The target was the Fe-S cluster assembly protein HesB from Intrasporangium sp., or possibly one domain of it. Its binding site combined several strands with neighbouring loops and a helical patch. The binder was an antibody Fv, numbered sequentially along each chain, with H: marking heavy-chain residues and L: light-chain residues; target residues carry no prefix. All structures and changes in binding were computed, and none was confirmed by measurement.

Target sequence: MLTLTEKAQAAVQGLTKDVEQPSAGLRIASEQDQLAVSVVTQPQPSDVVVDAGDARVYIAQDTAAVLDDQILDAAQTPEGVGFTLRTTV

Starting design: VH: QVQLVQSGSELKKPGASVRISCKASGYTLTDYGMNWVRQAPGQGLEWMGWINTSILLITYAQAFTGRFVFSLDTSVNTAYLQINSLEAGDTAVYYCARGLTPNSPEPDYWGQGTLVTVSS VL: QSALTQPPSASGSPGQSVTISCTGTSSDVKGFKSFSWYQQHPGSAPKLIIYETSKRPSGVPDRFSGSKSGNTASLTVSGLQAEDEADYYCSSRLNPIRAVFGGGTKLTVL

A model of the two together, with the target as the first chain:
């Protein structure tokens, strides 16, 4: 299961805070073998729900295995919020 | 014309840090992904990871989770690799390489390489 | 060890053809759909010679060709010339977030 650092949880909350729907979250999916990240108002029916504290993170079912051993981290950059993926130890 | 120009070679002691720059010209850095690739002396190419510049997502290969940090400075169209707590095994040529498409890591244009030598 | 296996060496005489293989090491891998090939001469950066399994960038001679069958890619160099003596690397995706290089093949022109 994807895990989030505290910085990543805060970053996701920041990205979703102005969306009115209570199920709004960050969705991670694969399209044509490319990773896509978006803010959504609700999960898709088969999405995996990540344990992200108070943040809401959804992974498309066909993408979940790719992220199973990954840590999502975040930092502010001059270009905006940046995310990183690294393998768990 | 697309060109990636890297900073010059470095000679470092174990425990030091190094920062390699990769200045892009002929295109906007954020329009394509950027890879980092290591080649130890006499060895093959080793993919270190990449930056998906369209969504600001950095992915590190498993062997490079820790002491290696990728970053961008879009104001000078430059990518960076920082290596912390250098070890003798970090002696290698380091390449930056542009991704073939905005969301694809497959390299198309390569920098000239930066030799980092770690020696006591 | 790389998830892409290449023979460590290959050789041929001028004018002949040589094929270099590149095989994914897992039978259940969902990656390895598209391959690229790189040529590296000593002291130089790698150069892209094949992308999307079979396409050549502008400036690459048509005597270089690529193909695949299943999770095995092939680079064929026909009409061998002395300048083709180099190291050749395949690359492919393991999954949507990770790529890998093969171990490389040293091509010698006899």
């Amino acid at each position: 299961m994807l895990t989030l650092t505290e910085k990543a949880q805060a970053a996701v909350q920041g990205l979703t805070k102005d969306v009115e729907q209570p199920s709004a979250g960050l969705r991670i999916a694969s399209e044509q073998d490319q990773l896509a990240v978006s803010v959504v108002t609700q999960p898709q029916p088969s999405d995996v729900v990540v344990d992200a504290g108070d943040a809401r993170v959804y992974i498309a079912q066909d993408t979940a295995a790719v992220l199973d051993d990954q840590i999502l981290d975040a930092a502010q950059t001059p270009e905006g919020v940046g995310f990183t993926l690294r393998t768990t130890v | 014309q697309v060109q990636l120009v890297q900073s010059g070679s470095e000679l470092k002691k174990p425990g030091a840090s190094v920062r390699i720059s990769c200045k892009a010209s002929g295109y906007t850095l954020t329009d394509y992904g950027m890879n980092w690739v290591r080649q130890a002396p006499g060895q093959g190419l080793e993919w270190m990871g990449w930056i998906n510049t369209s969504i600001l997502l950095i992915t590190y290969a498993q062997a490079f989770t820790g002491r290696f940090v990728f970053s961008l400075d879009t104001s000078v169209n430059t990518a960076y690799l920082q290596i912390n707590s250098l070890e003798a095994g970090d002696t290698a040529v380091y390449y930056c390489a542009r991704g073939l498409t905005p969301n694809s890591p497959e390299p198309d244009y390569w920098g000239q390489g930066t030799l980092v030598t770690v020696s006591s | 060890q790389s998830a892409l296996t290449q023979p460590p060496s290959a050789s041929g005489s001028p004018g002949q053809s040589v094929t270099i293989s590149c095989t994914g090491t897992s039978s259940d891998v969902k990656g390895f759909k598209s391959f690229s090939w790189y040529q590296q001469h000593p002291g130089s950066a790698p150069k892209l010679i094949i992308y999307e399994t079979s396409k050549r960038p502008s400036g690459v001679p048509d005597r270089f060709s690529g193909s695949k069958s299943g999770n095995t890619a092939s680079l064929t160099v026909s009409g061998l010339q002395a300048e083709d003596e180099a190291d050749y690397y395949c690359s492919s995706r393991l999954n949507p977030i990770r790529a890998v290089f093969g171990g490389g093949t040293k091509l010698t022109v006899l």

In the starting model, CDR-H2 and the adjoining framework ran alongside the target strand F83–L85, forming backbone hydrogen bonds through H:L56, H:I58 and H:Y60. CDR-H3 reached Q34, CDR-L1 met D33, and CDR-L3 extended from D33 across L35 and V66 to Q70 and T87. Each mutant was made from the current lead, initially this design.

## Mutant 1: H:L56N

Against the target, the H:L56N mutant was predicted to perform better than the starting design. In CDR-H2, the leucine had rested against E79. Asparagine gave up that contact, kept the backbone pairing with F83 and added a hydrogen bond to the backbone of V81. A small amide probably suited this edge of the strand, with its available backbone groups, better than a hydrocarbon beside an acid.

Elsewhere, H:I55 reached L35, H:N103 bonded to the L35 backbone and H:S104 bonded to Q34. The mutant became the current lead.

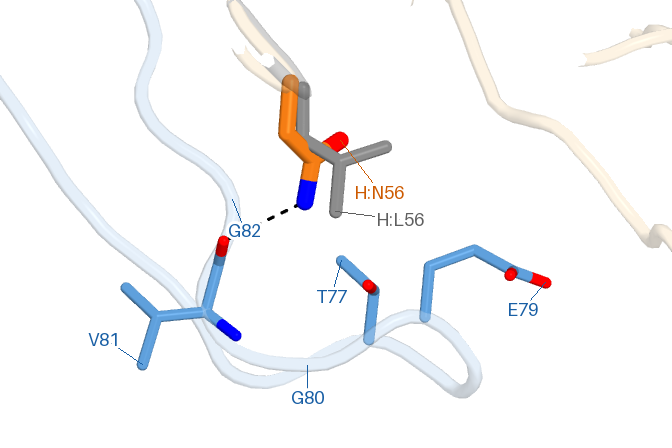
H:L56N near E79, V81 and G82, with the old side chain in gray, the new one in orange and target residues in blue. The close-ups each come from a single predicted structure, whose polar contacts are dashed; the discussion ignores those that don't recur across predictions.

## Mutant 2: H:S104T + L:P96V

For H:S104T + L:P96V, the computed call was that binding went up. In CDR-H3, threonine only grazed Q34, to which serine had been hydrogen-bonded. In CDR-L3, proline had touched D33, Q34, L35 and V66, whereas valine retained only D33.

These diminished contacts did not explain the gain. Removing the proline ring may have let the loop settle more comfortably, but neither swap was tested alone. Both were carried into the current lead.

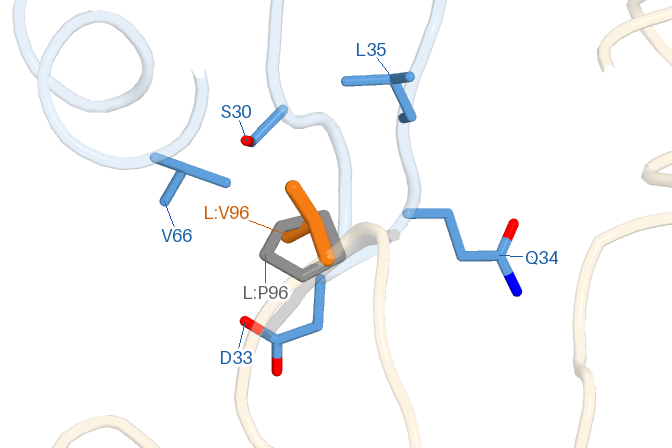
L:P96V with target residues D33, Q34, L35 and V66.

## Mutant 3: H:L57S + L:R98I

In silico, H:L57S + L:R98I looked like a major downgrade. H:L57 in CDR-H2 had lain across F83, T84 and L85, while L:R98 in CDR-L3 had hydrogen-bonded to Q70 and T87. The mutant could not be placed reliably on the target, so its contacts were unknown.

Serine would cover little of the hydrophobic strand surface, and the isoleucine side chain cannot donate hydrogen bonds. Either loss could have contributed, and the lead was unchanged.

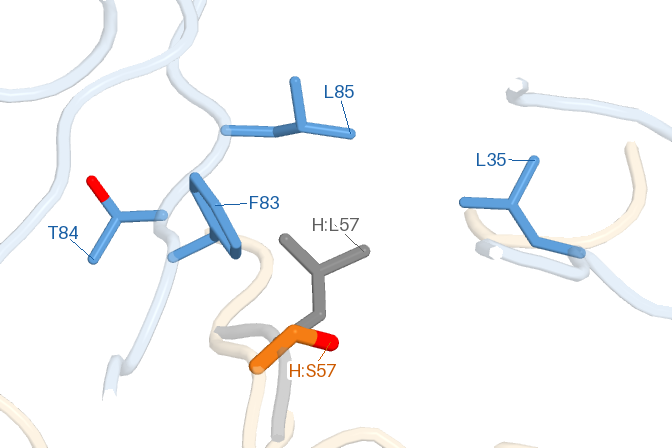
H:L57S laid onto the earlier design's pose, beside F83, T84 and L85.

## Mutant 4: H:I55M + L:I97Y

Relative to the current lead, H:I55M + L:I97Y was expected to bind far worse. Methionine in CDR-H2 kept the isoleucine's contacts with L35 and V37 and added A36. In CDR-L3, L:I97 had nestled among L35, V66, L67, Q70 and L85. Tyrosine lost Q70 but bonded to the V66 backbone. H:T104 also gained Q34, and L:V96 gained Q34 and L35.

The added contacts gave no hint of such a decline. A large polar ring may have fitted poorly in the mostly aliphatic pocket, although the methionine could not be excluded as a cause. Neither swap was kept.

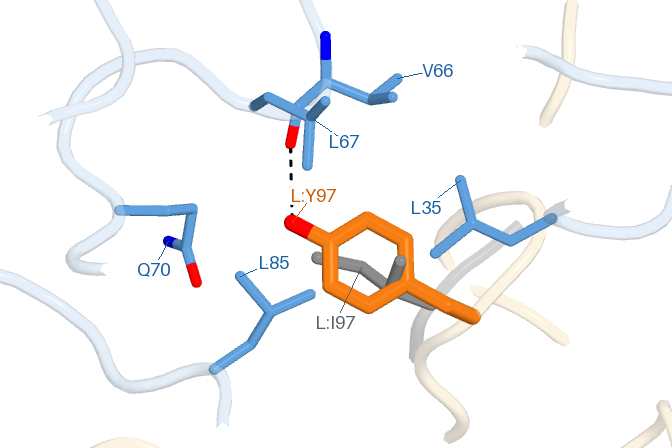
L:I97Y among L35, V66, L67, Q70 and L85.

## Mutant 5: H:I55G + L:N95Y

In terms of predicted binding, H:I55G + L:N95Y made the binder far inferior to the current lead. H:I55 had covered L35 and V37, and L:N95 in CDR-L3 had leaned on the helical residue V66. No dependable pose emerged for the mutant.

Glycine removed a hydrophobic side chain and may have loosened CDR-H2, while tyrosine may have crowded the helix. The effects could not be separated, and both swaps were dropped.

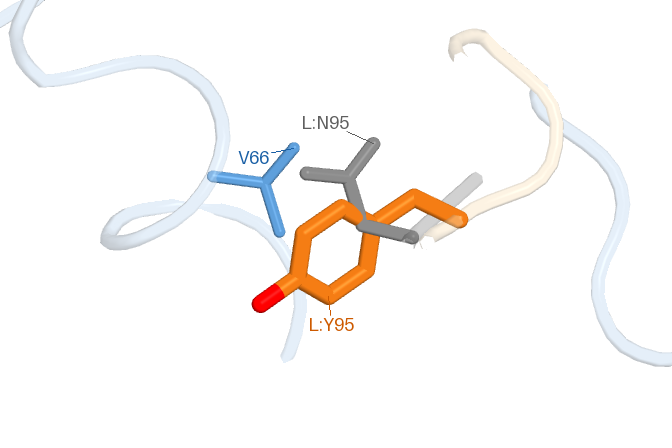
L:N95Y laid onto the earlier design's pose, next to V66.

## Mutant 6: H:I58T

Applied to the current lead, H:I58T yielded a binder of about equal predicted strength. Like isoleucine, threonine paired its backbone with F83 and L85 and touched T84. This CDR-H2 position apparently worked mainly through its main chain, and both residues are β-branched and well suited to an extended strand. The lead retained isoleucine.

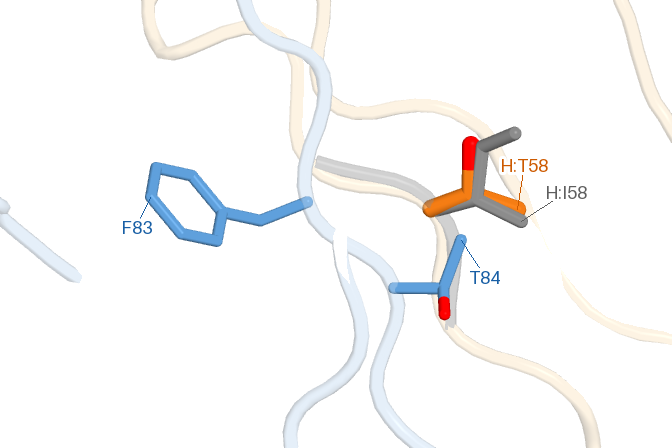
H:I58T alongside F83 and T84.

## Mutant 7: L:R93P

The L:R93P mutant was predicted to perform worse against the target than the current lead. This CDR-L3 arginine had hydrogen-bonded to the backbone of D33, whereas proline made no lasting contact. L:V96 picked up Q34 and L35, apparently without compensating. The position seemed to need a long donor to reach the D33 loop, and proline may also have constrained the binder's backbone. Arginine stayed.

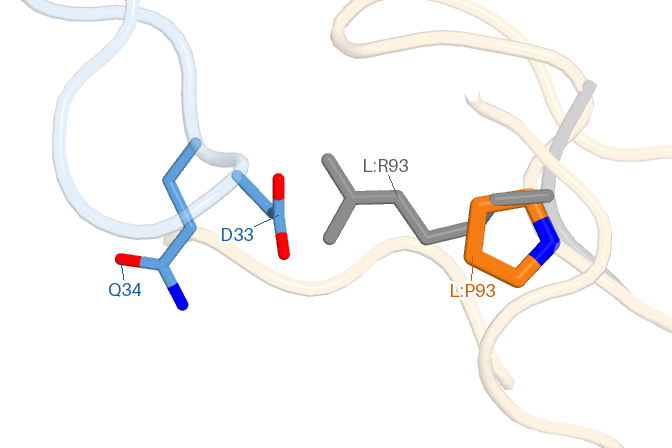
L:R93P near D33 and Q34.

## Mutant 8: L:R93S + L:I97L

The computed verdict on L:R93S + L:I97L was that binding fell sharply. Serine, probably too short, lost the arginine's bond to D33. Leucine touched the same residues as isoleucine, namely L35, V66, L67, Q70 and L85, while H:T104 gained Q34 and L:V96 gained L35.

The missing D33 bond was the visible defect, though leucine's different branching might also have impaired the fit. The pair was discarded.

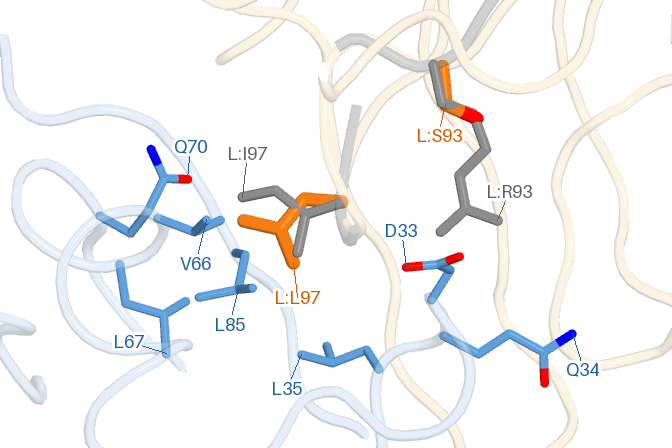
L:R93S + L:I97L with D33, L35, V66, Q70 and L85.

## Mutant 9: H:N52V

When modelled, H:N52V looked like a downgrade. This CDR-H2 asparagine had only brushed L35, and valine had no persistent contact. The larger changes were indirect: H:I55 lost L35, and L:R98 lost its bond to Q70. Meanwhile, H:N56 gained a bond to T77 and contact with G82, and the framework residue H:D73 approached the like-charged E79.

Asparagine may therefore have helped to shape the loop and position its neighbours. It remained in the lead.

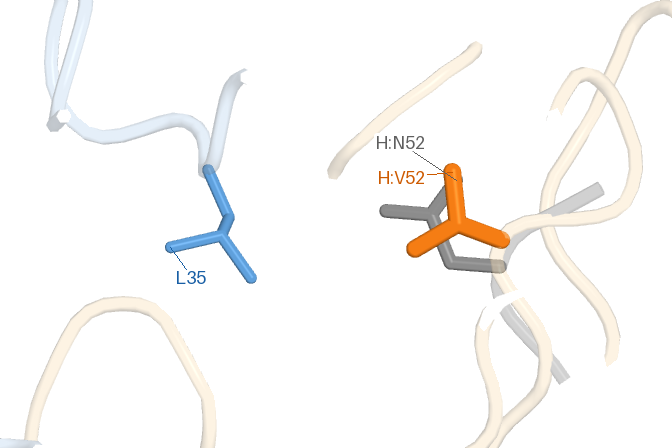
H:N52V near L35.

## Mutant 10: H:N52D + L:I97F

Compared with the current lead, H:N52D + L:I97F was predicted to bind much more weakly. The model could not settle on a binding arrangement. Aspartate introduced a charge where asparagine had skimmed the hydrophobic L35, and phenylalanine put a rigid ring where isoleucine had fitted among L35, V66, L67, Q70 and L85. Both were plausible liabilities, in line with earlier mutants at these positions, and neither was carried forward.

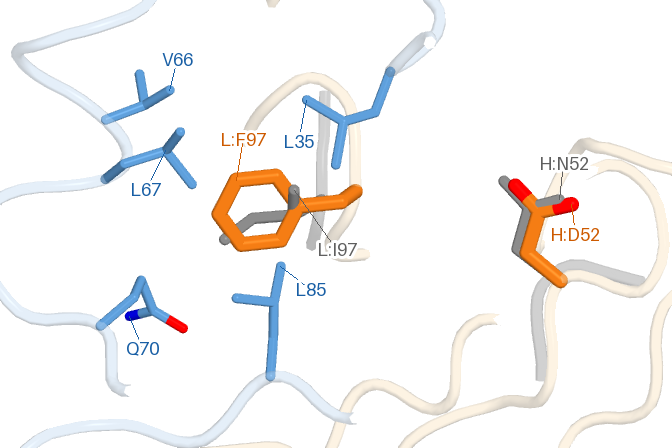
H:N52D + L:I97F with L35, V66, L67, Q70 and L85.

## Mutant 11: L:R98Y

As a binder of the target, L:R98Y was computed to be greatly inferior to the current lead. Arginine had linked Q70 and T87 through hydrogen bonds, and with tyrosine no trustworthy pose was found. A stiff ring bearing a hydroxyl presumably could not replace a flexible, charged donor. This single swap suggested that losing L:R98 might also have been enough to account for mutant 3. The lead stood.

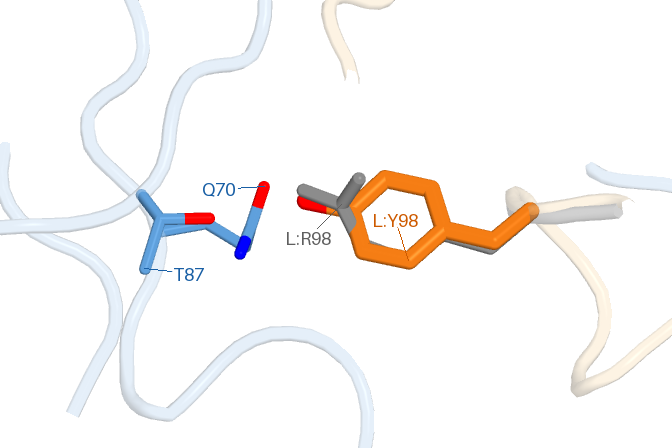
L:R98Y laid onto the earlier design's pose, near Q70 and T87.

## Mutant 12: L:R93H

Introducing L:R93H yielded a far looser binder in the prediction. Histidine held no stable contact in place of the arginine's bond to the D33 backbone. Although it can donate hydrogen bonds, it is shorter and mostly uncharged at neutral pH, so polarity alone appeared insufficient. The contacts did not reveal why it fared worse than proline. The swap was rejected.

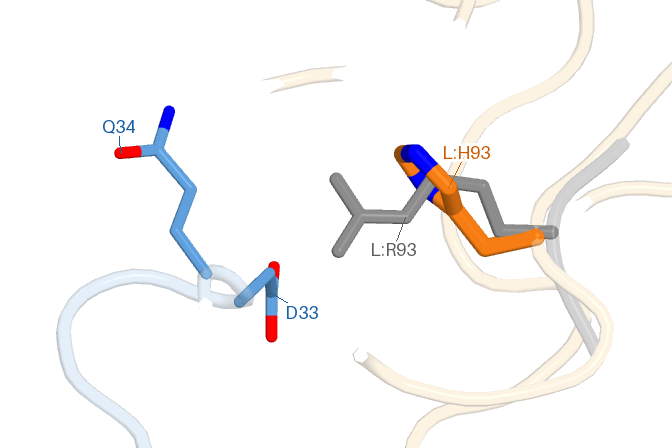
L:R93H near D33 and Q34.

## Mutant 13: H:P107I + L:R93K

Against the target, H:P107I + L:R93K was predicted to perform on par with the current lead. Neither proline nor isoleucine at this CDR-H3 position engaged the target consistently. Lysine preserved the bond to the D33 backbone and added a salt bridge to its side chain, while L:I97 lost L85.

Unlike proline, serine and histidine, lysine shared arginine's positive charge and much of its reach, which probably explained its tolerance in this pairing. With no clear gain, the lead was unchanged.

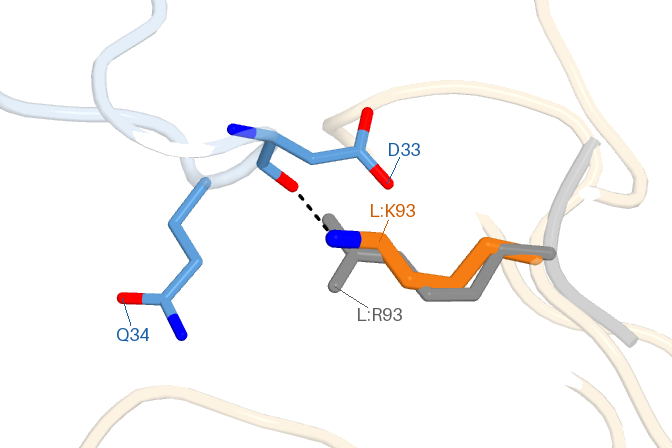
L:R93K near D33 and Q34.

## Mutant 14: H:I55Y + H:N103R

For H:I55Y + H:N103R, the prediction was that binding rose. Where isoleucine had touched L35 and V37, tyrosine lay against A36 and V37 and hydrogen-bonded to the V37 backbone. In CDR-H3, arginine maintained the asparagine's packing and hydrogen bonding with Q34. H:N56 gained a bond to T77 and contact with G82, and H:D73 drew near E79 despite their shared charge.

Tyrosine plausibly suited a strand offering both nonpolar surface and a free backbone group, and arginine may have complemented the acidic target. Neither could be credited alone, and together they formed the new lead.

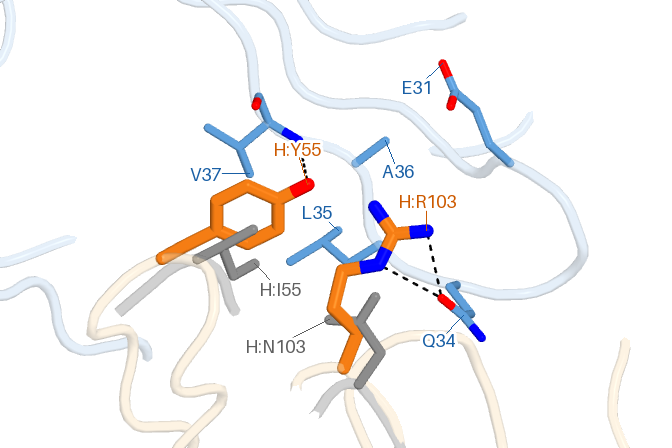
H:I55Y + H:N103R with E31, Q34, L35, A36 and V37.

## Mutant 15: H:T101F + L:R93H

Computationally, H:T101F + L:R93H looked like a severe downgrade. Phenylalanine in CDR-H3, like threonine before it, scarcely met Q34. Histidine merely grazed D33 instead of bonding to its backbone. H:Y55 also lost its bond to V37, H:R103 its bond to Q34, and H:T65 its contact with R86.

Histidine alone had been costly in mutant 12 and could have explained much of the decline, leaving the role of phenylalanine uncertain. Neither swap was adopted.

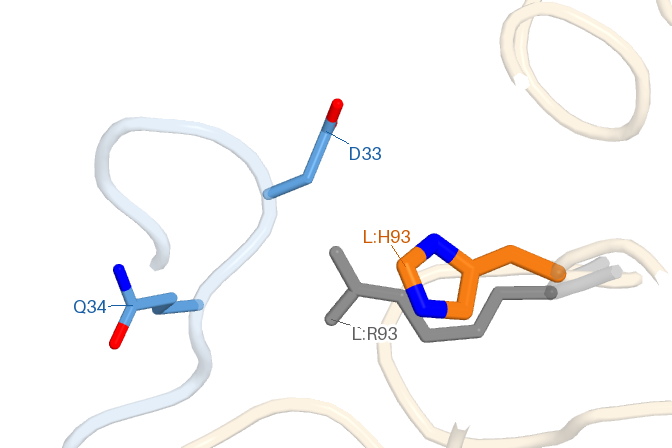
L:R93H with target residues D33 and Q34.

## The resulting design

Mutant 14 was the best design overall, carrying H:I55Y + H:L56N + H:N103R + H:S104T + L:P96V. It was predicted to bind far better than the starting design, with a confidently modelled interface.

Final design: VH: QVQLVQSGSELKKPGASVRISCKASGYTLTDYGMNWVRQAPGQGLEWMGWINTSYNLITYAQAFTGRFVFSLDTSVNTAYLQINSLEAGDTAVYYCARGLTPRTPEPDYWGQGTLVTVSS VL: QSALTQPPSASGSPGQSVTISCTGTSSDVKGFKSFSWYQQHPGSAPKLIIYETSKRPSGVPDRFSGSKSGNTASLTVSGLQAEDEADYYCSSRLNVIRAVFGGGTKLTVL

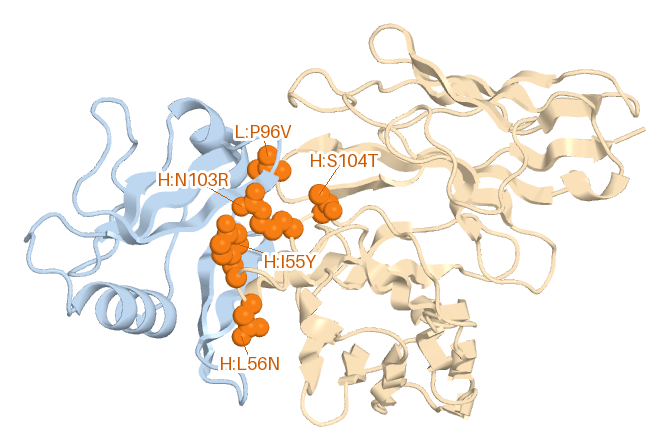
The whole final complex, with the target in pale blue, the binder in pale orange and side chains that differ from the start as orange spheres.

The predictions favored a heavy chain that paired its backbone with F83–L85 through H:N56, H:I58 and H:Y60, with H:L57 covering the strand. A small amide was preferred to leucine at H:56, whereas H:58 accepted either β-branched residue tried. H:Y55 against A36 and V37 and H:R103 at Q34 were favored as a pair, as were H:T104 and L:V96.

On the light chain, the predictions favored a long, positive donor at L:93 for the D33 loop and arginine at L:98 for Q70 and T87. Isoleucine remained the safest choice at L:97, in the pocket lined by L35, V66 and L85, although its replacements were only tested alongside other swaps.

The clearest changes to avoid were shorter, uncharged residues at L:93, tyrosine at L:98 and valine in place of H:N52. Evidence from paired swaps also cautioned against aromatics at L:95 and L:97 and very small residues at H:55 and H:57. Throughout, additional contacts were a poor guide to predicted binding, whereas losing the light chain's long-reaching hydrogen bonds was consistently unfavorable.